A short loop of serine and threonine, set among helices bearing charges of both signs, poses an awkward chemical problem. It offers little hydrophobic surface, and its polar groups need partners once water is displaced. This was the site presented to an antibody Fv by a helix-turn-helix transcriptional regulator from Acidimicrobiia. All structures and outcomes here came from computation rather than measurement, and real binding may differ.

Target: MAKSDSPIGTSVEAHNEQRSARSHKFRETQERLRPFEEIARVVIMRRAELGLTQQELAERMSTTKSVVSRIESGQHRSGTDTLRRLAQALDGHAVIGFEFDSAQPTTPDLVRL

Starting Fv: VH: EVKLLESGPGLVQPSQTLSLTCTVSGFSLSDYVVSWVRQPPGKGLEWIAAIYVLEEKKYNSALKSRLSINRDTSKSQVFLKMNSLQTEDTAIYFCTRFDMPTGIFYWGPGTMVTVSS VL: DIQMTQSPPSLSASLGDKVTITCQASQDISNRLAWYQQKPGKAPRQLIRYASTLELGTPSRFSGSGSGRDFSFSISNVASEDIASYYCLQYDEPFTFGAGTKLEIK

Structure prediction before any mutation:
Amino acid sequence: MAKSDSPIGTSVEAHNEQRSARSHKFRETQERLRPFEEIARVVIMRRAELGLTQQELAERMSTTKSVVSRIESGQHRSGTDTLRRLAQALDGHAVIGFEFDSAQPTTPDLVRL
Amino acid sequence: EVKLLESGPGLVQPSQTLSLTCTVSGFSLSDYVVSWVRQPPGKGLEWIAAIYVLEEKKYNSALKSRLSINRDTSKSQVFLKMNSLQTEDTAIYFCTRFDMPTGIFYWGPGTMVTVSS
Amino acid sequence: DIQMTQSPPSLSASLGDKVTITCQASQDISNRLAWYQQKPGKAPRQLIRYASTLELGTPSRFSGSGSGRDFSFSISNVASEDIASYYCLQYDEPFTFGAGTKLEIK
């Protein structure tokens, strides 16, 4: 008896294709957010070093606690103005840099925001 | 010198939309929180809306469905709209600047809005 | 919204008295509370920020205390120029005034 695998396999294959498409979209979203997840971890650590609550950080930035919480989730993009204010509020400066592919070791080019 | 100046229609009819403008000078709107506060005649102060430096907007929950706050930083103006006016919305409307790090407020002189048929 | 319960709604005092006004927040607001004085026909004047820090020009007979949810404001040696309404303002999230206290001198 043809089994079981042909109709079940077709259903399973269609199910897997649907799951794979959703997984691909999820991964693309995660890749675009990965820098902000890394930034969020740095922000959380630095805020803890300074002994600040989320509310106290928000005060330094003249924004709300909900904005700080959103940044620290790593699930939202932040613009350059937000990153500059964030760094200043954490007693620092935001920098952006470029690293170019090279056969020789180089230091990144850094620009202060 | 920090200054805030409210302007508005003075007299409006029930069901109409209130439009208020706060024109500021001596500071950048991109650096400070601006709020609207009202006071009905003979009654207490009521905070109604604020716009924060990173554009987050907050509203008094009892009024939220009727309110909209916006700003134009290049014109140094903050705007308040309130829909579906009723006579209970008659009040002096104040614009304030809040310096969150220090806890200091600056106030405009207020503008009277009368809602009457 | 954070609720601010201010007591009493009105107060009658003799010159030289000490009076106390209280505000209670519906949640912990740390010390993010201001006190305002408003004389009839005038804009409000901020007297105290951060619960206890006097604004420049606030006479030292005014004081504030408290943290968390319970706050007090006191006037020592009440003077005739202290006839006004007094309001607390929480500015933790986002802003809420107390209902006010009207001070009269008998």
């Amino acid at each position: 008896m043809a089994k079981s695998d042909s109709p079940i396999g077709t259903s399973v294959e269609a199910h897997n294709e649907q799951r794979s498409a959703r997984s691909h979209k999820f991964r693309e979203t995660q890749e675009r957010l990965r820098p902000f997840e890394e930034i969020a971890r740095v922000v959380i650590m630095r805020r803890a070093e300074l002994g600040l609550t989320q509310q106290e950080l928000a005060e330094r930035m003249s924004t709300t606690k909900s904005v700080v919480s959103r940044i620290e989730s790593g699930q939202h993009r932040s613009g350059t103005d937000t990153l500059r204010r964030l760094a200043q509020a954490l007693d620092g400066h935001a920098v952006i840099g470029f690293e170019f592919d090279s056969a020789q070791p180089t230091t990144p080019d850094l620009v202060r925001l | 010198e920090v200054k805030l100046l409210e302007s508005g229609p003075g007299l409006v009819q029930p069901s109409q939309t209130l439009s208020l403008t706060c024109t500021v000078s001596g500071f950048s709107l991109s650096d400070y929180v601006v709020s609207w506060v009202r006071q009905p005649p003979g009654k207490g102060l009521e905070w109604i809306a604020a716009i924060y430096v990173l554009e987050e907007k907050k509203y008094n929950s009892a009024l939220k469905s009727r309110l909209s706050i916006n700003r134009d930083t290049s014109k140094s103006q903050v705007f308040l709209k309130m829909n579906s006016l009723q006579t209970e919305d008659t009040a002096i409307y104040f614009c304030t600047r809040f310096d969150m790090p220090t806890g200091i407020f600056y106030w405009g002189p207020g503008t009277m809005v009368t809602v009457s048929s | 919204d954070i609720q601010m319960t201010q007591s009493p709604p009105s107060l009658s005092a003799s010159l030289g008295d000490k009076v106390t006004i209280t505000c209670q927040a519906s949640q912990d607001i740390s010390n993010r509370l201001a006190w305002y004085q408003q004389k009839p026909g005038k804009a409000p004047r901020q007297l105290i920020r951060y619960a206890s820090t006097l604004e420049l020009g606030t006479p030292s007979r005014f004081s504030g205390s408290g943290s968390g949810r319970d706050f007090s404001f006191s006037i020592s040696n009440v003077a005739s120029e202290d006839i006004a309404s007094y309001y607390c303002l929480q500015y933790d999230e986002p802003f809420t005034f107390g209902a006010g206290t009207k001070l009269e001198i008998k």

Binder residues are marked HC (heavy chain) or LC (light chain), unmarked residues are the target's, and numbering is sequential along each chain. Initially, CDR-H2 lay along the loop S62, T63 and T64, while HC D31 formed a salt bridge with R85 and LC R32 another with E59. Each variant was made from, and compared with, the best design so far, the incumbent.

For binding to the target, HC Y52->R was predicted to be very harmful. The CDR-H2 tyrosine had packed against T63 and T64, and with arginine no reliable complex emerged. A flexible cation was probably a poor substitute for a flat ring against threonine methyl groups.

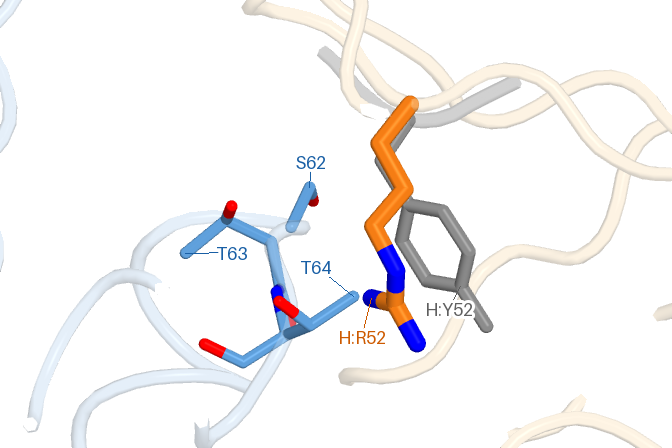
HC Y52->R overlaid near S62, T63 and T64, with the old side chain gray, the new one orange and target residues blue. In every panel, a dashed line is a polar contact in that particular model; the description keeps to bonds found in a majority of the models.

HC V53->Y seemed to diminish predicted affinity sharply. Valine had nestled against S62 and R85 while its backbone hydrogen-bonded to that of S62. The variant found no convincing placement, perhaps because a ring could not fit where the backbones came so close.

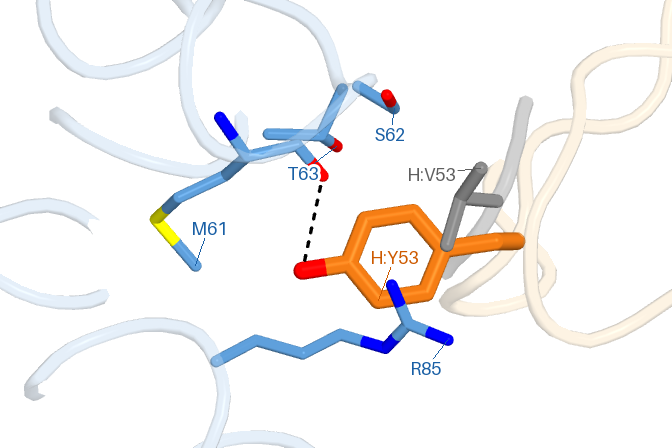
HC V53->Y beside M61, S62, T63 and R85.

For LC D92->L, the predicted outcome was a large gain of affinity. Aspartate in CDR-L3 had only grazed Q55, whereas leucine packed against it, plausibly covering its methylenes without the cost of desolvating a charge. LC R32 stopped packing against E59 but kept the salt bridge. This variant became the incumbent.

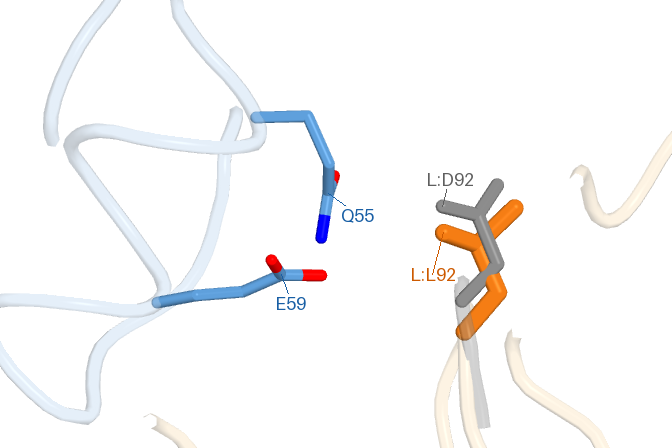
LC D92->L with Q55 and E59.

HC V33->M/LC R32->V/LC L92->V was expected to be very harmful to binding. HC V33 had touched S62, and methionine found no steady partner. The E59 bridge and Q55 packing vanished too, as the Fv adopted another pose with the new valines brushing I44. No single mutation could be blamed.

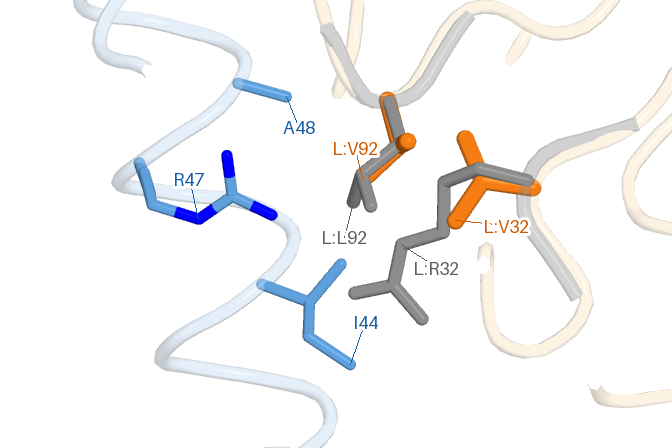
LC L92->V/LC R32->V in an overlay with I44, R47 and A48.

HC Y52->W/HC V53->A/HC K58->Y appeared to reduce modelled affinity greatly. No dependable pose remained. Tryptophan added bulk against the threonines, alanine offered less to S62 and R85, and tyrosine replaced a lysine at the edge of T64. Any of these might have unsettled CDR-H2.

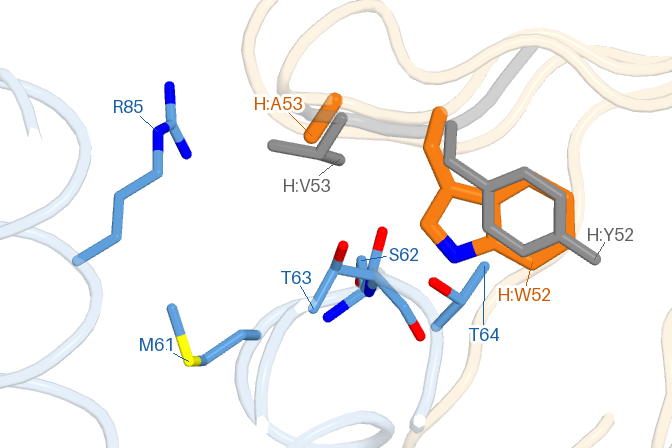
HC Y52->W/HC V53->A overlaid near M61 through T64 and R85.

With HC L54->F/HC E56->G/HC P101->K/LC L92->I, the prediction was a large loss of affinity. The replaced residues had packed against T63 and T82, T64 and V67, R60, and Q55, respectively. The model could not place this variant with confidence. Lysine near R60 may have been repulsive, and glycine left no side chain to cover V67.

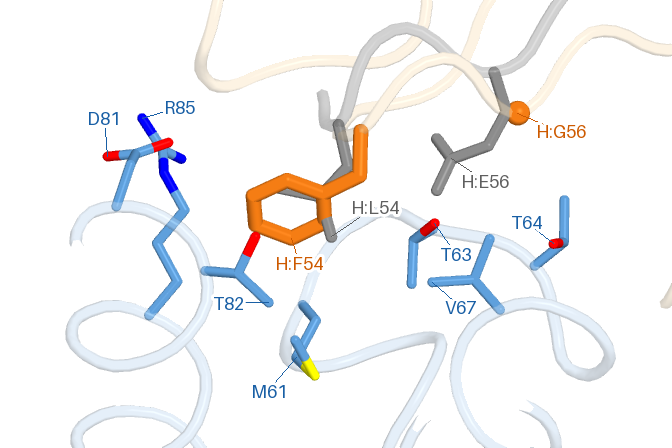
HC L54->F/HC E56->G among T63, T64, V67 and T82.

In the model, HC V53->I/HC E56->F/HC M100->K was very harmful to binding. The binding mode became uncertain. HC M100 in CDR-H3 had lain against E59 and S62, and offering E59 a lysine did not rescue a variant that also enlarged two CDR-H2 contact residues.

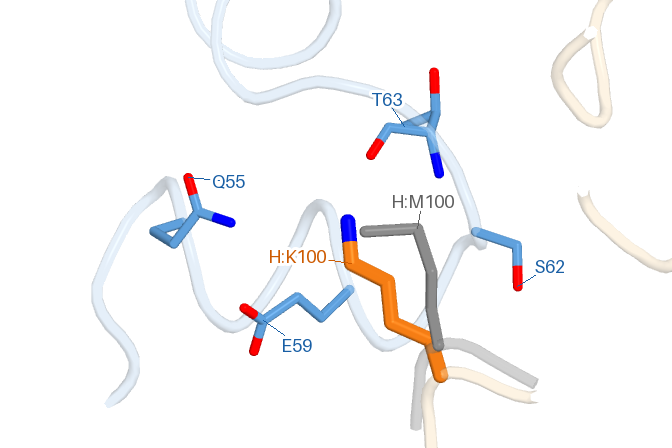
HC M100->K overlaid near Q55, E59, S62 and T63.

HC E55->D/HC E56->D/LC E55->L seemed to enhance predicted affinity. HC D56 kept the packing on T64 and V67 and restored a hydrogen bond to T64 that the starting design had made but the incumbent lacked. The shorter side chain may have positioned its carboxylate better. The other two sites made no steady target contact, though their contribution could not be excluded. All three mutations were carried forward.

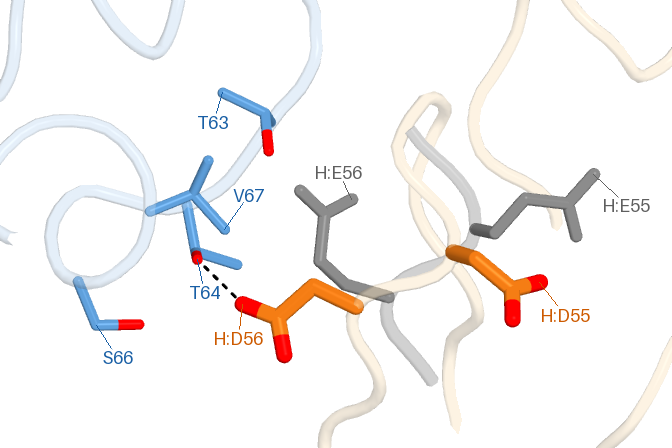
HC E56->D/HC E55->D with T63, T64, S66 and V67.

For HC D31->E, the computed outcome was essentially no change in affinity. Either acid in CDR-H1 formed the salt bridge with R85, whose flexibility presumably absorbed the extra methylene. The incumbent stayed.

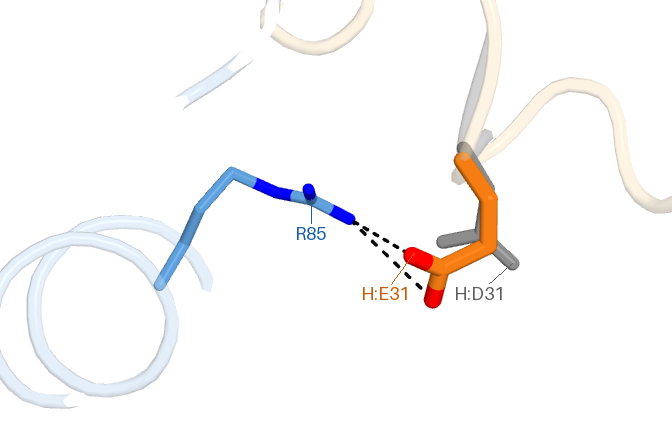
HC D31->E beside R85.

For binding, HC D31->E/HC Y32->H/HC D56->T/HC P101->R was predicted to be very harmful. The Fv moved and lost the R85 bridge. HC T56 bonded to the L50 backbone instead of T64, while HC R101 packed against M45 and paired with E49. HC position 32 remained without a steady contact. Since HC D31->E alone had been neutral, the other mutations were likelier causes.

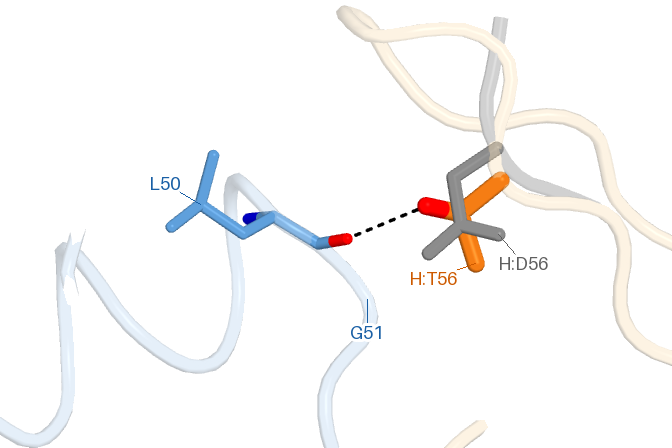
HC D56->T in an overlay with L50 and G51.

HC D31->A/HC V53->G/HC D56->S/HC P101->D appeared to cut computed affinity severely. No credible pose was found. The mutations removed the acid facing R85, the valine against S62 and the carboxylate at T64, and put a negative charge near E59, so several explanations were possible.

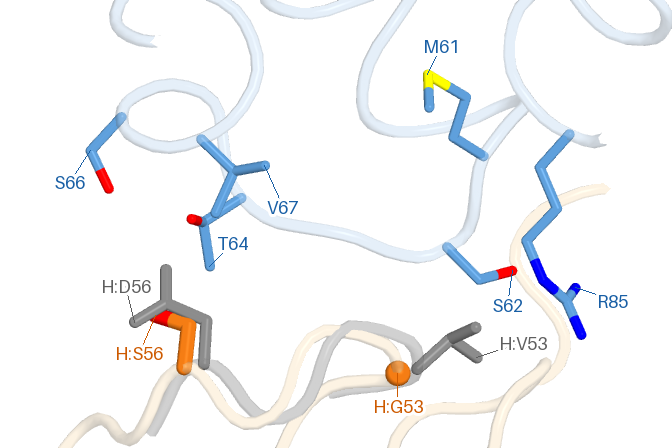
HC D56->S/HC V53->G overlaid near S62, T64, V67 and R85.

For HC D31->E/HC T102->S/LC P94->G/LC F95->S, the predicted outcome was a gain of affinity. The R85 bridge persisted, and the other three sites, all in the CDR3 loops, had no steady target contact before or after. Their contacts therefore did not explain the gain, although the loops may have settled differently. In this new incumbent, HC D56 also hydrogen-bonded to T63 and the T64 backbone, and the LC L92 backbone bonded to Q55.

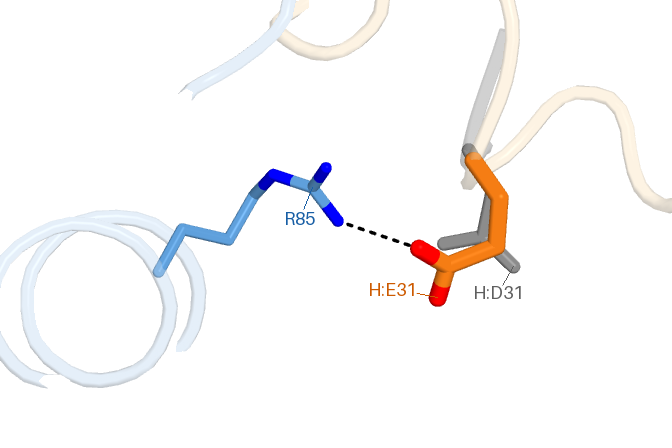
HC D31->E with R85.

HC V53->Y/HC D56->T/LC R32->Q/LC L92->H was expected to harm binding greatly. The complex could not be placed reliably. HC V53->Y had already had that effect alone, so little could be learned about giving up the carboxylate at T64, the charge facing E59 or the leucine on Q55.

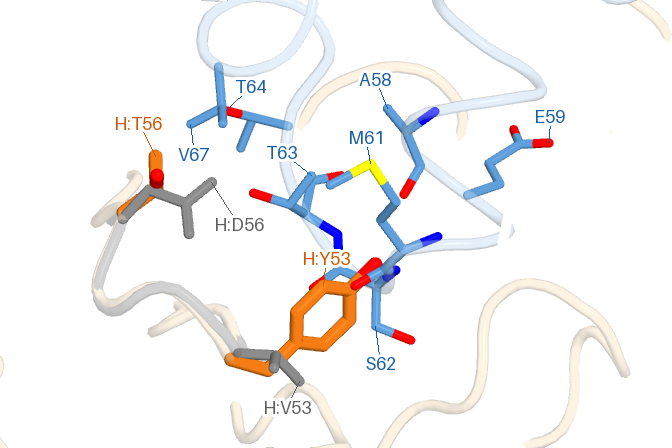
HC V53->Y/HC D56->T overlaid near S62, T63, T64 and V67.

HC Y52->L/HC M100->A/LC L92->F seemed to diminish modelled affinity steeply. Yet most contacts survived. HC L52 packed against T63, T64 and now S62, LC F92 kept the Q55 interactions, and HC A100 retained E59 but lost S62. Smaller HC side chains may have covered the loop less snugly, but the contacts hardly accounted for so large a drop.

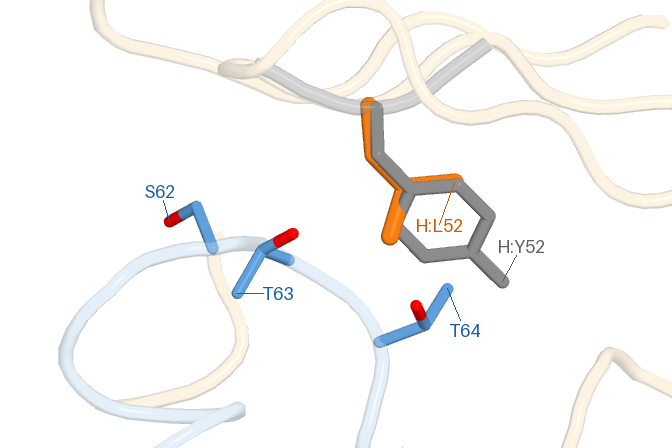
HC Y52->L against S62, T63 and T64.

With HC V53->E/HC P101->L/LC R32->E, the prediction was a large loss of affinity. No trustworthy pose resulted. Charge reversal at LC position 32 probably turned attraction to E59 into repulsion. The variant also put an acid in the close-packed spot beside S62 and replaced a rigid proline that had skimmed E59, R60 and S62.

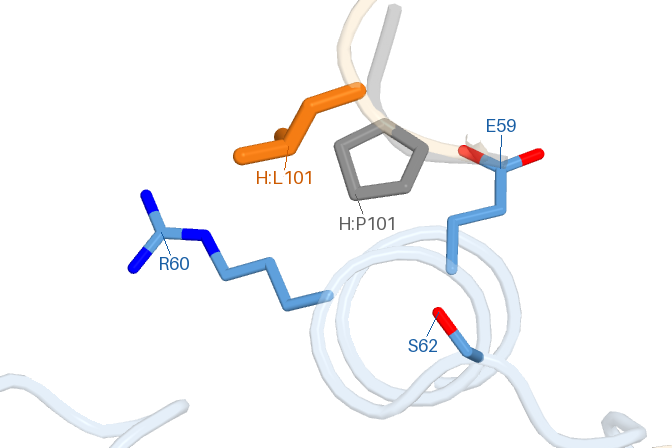
HC P101->L overlaid near E59, R60 and S62.

For binding, HC D56->L/LC Y50->L/LC L92->F was computed to be very harmful. The pose became indeterminate. LC Y50 had made no steady contact, and LC F92 had earlier preserved the Q55 interactions. Suspicion thus fell on HC L56, whose side chain could not hydrogen-bond to the threonines.

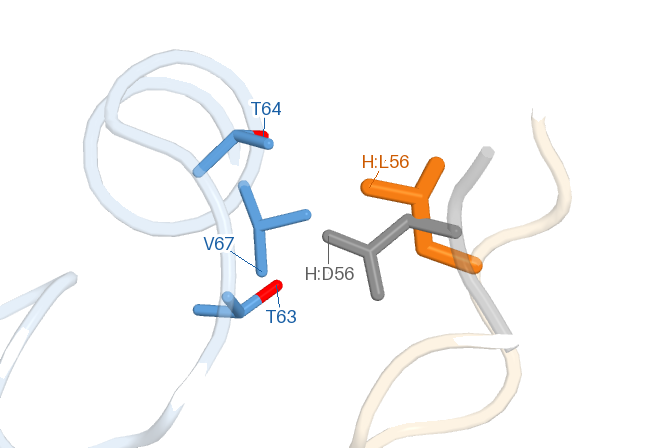
HC D56->L beside T63, T64 and V67.

HC D56->N/HC K58->H/HC P101->L appeared to lower predicted affinity greatly. The pose shifted and none of the new residues held a steady contact, so the bonds from HC D56 and the packing of HC K58 on T64 disappeared. Asparagine nearly matches aspartate in shape, hinting that charge mattered, but that mutation was not isolated.

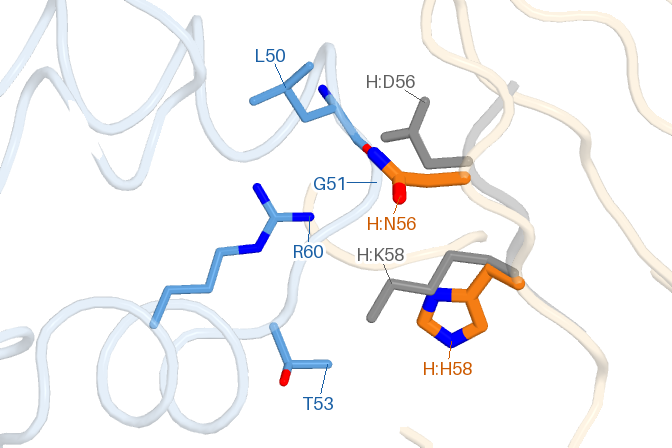
HC D56->N/HC K58->H in an overlay with L50, G51, T53 and R60.

The best design carried HC D31->E/HC E55->D/HC E56->D/HC T102->S/LC E55->L/LC D92->L/LC P94->G/LC F95->S. It was predicted to bind far better than the starting Fv, with moderate confidence in the interface.

Final Fv: VH: EVKLLESGPGLVQPSQTLSLTCTVSGFSLSEYVVSWVRQPPGKGLEWIAAIYVLDDKKYNSALKSRLSINRDTSKSQVFLKMNSLQTEDTAIYFCTRFDMPSGIFYWGPGTMVTVSS VL: DIQMTQSPPSLSASLGDKVTITCQASQDISNRLAWYQQKPGKAPRQLIRYASTLLLGTPSRFSGSGSGRDFSFSISNVASEDIASYYCLQYLEGSTFGAGTKLEIK

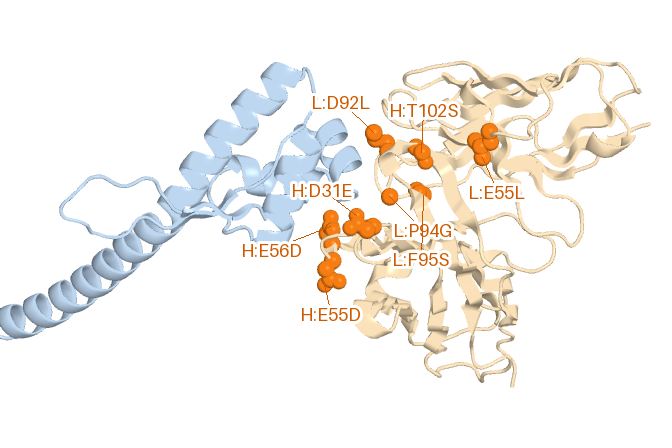
The final complex, with the target pale blue, the binder pale orange and side chains that differ from the start as orange spheres.

The predictions favored a close fit along the S62 to T64 loop, with tyrosine at HC 52, compact valines at HC 33 and 53, leucine at HC 54, methionine at HC 100 and a short acid at HC 56 to accept hydrogen bonds from the threonines. On the flanking helices, they favored either acid at HC 31 for R85, arginine at LC 32 for E59, and leucine over aspartate at LC 92 for Q55, the clearest single improvement. Arginine at HC 52 and tyrosine at HC 53 were each disfavored on their own. Removing the HC 56 acid, the LC 32 charge or HC P101 always accompanied large predicted losses, but only alongside other mutations, so the case for keeping them was less certain.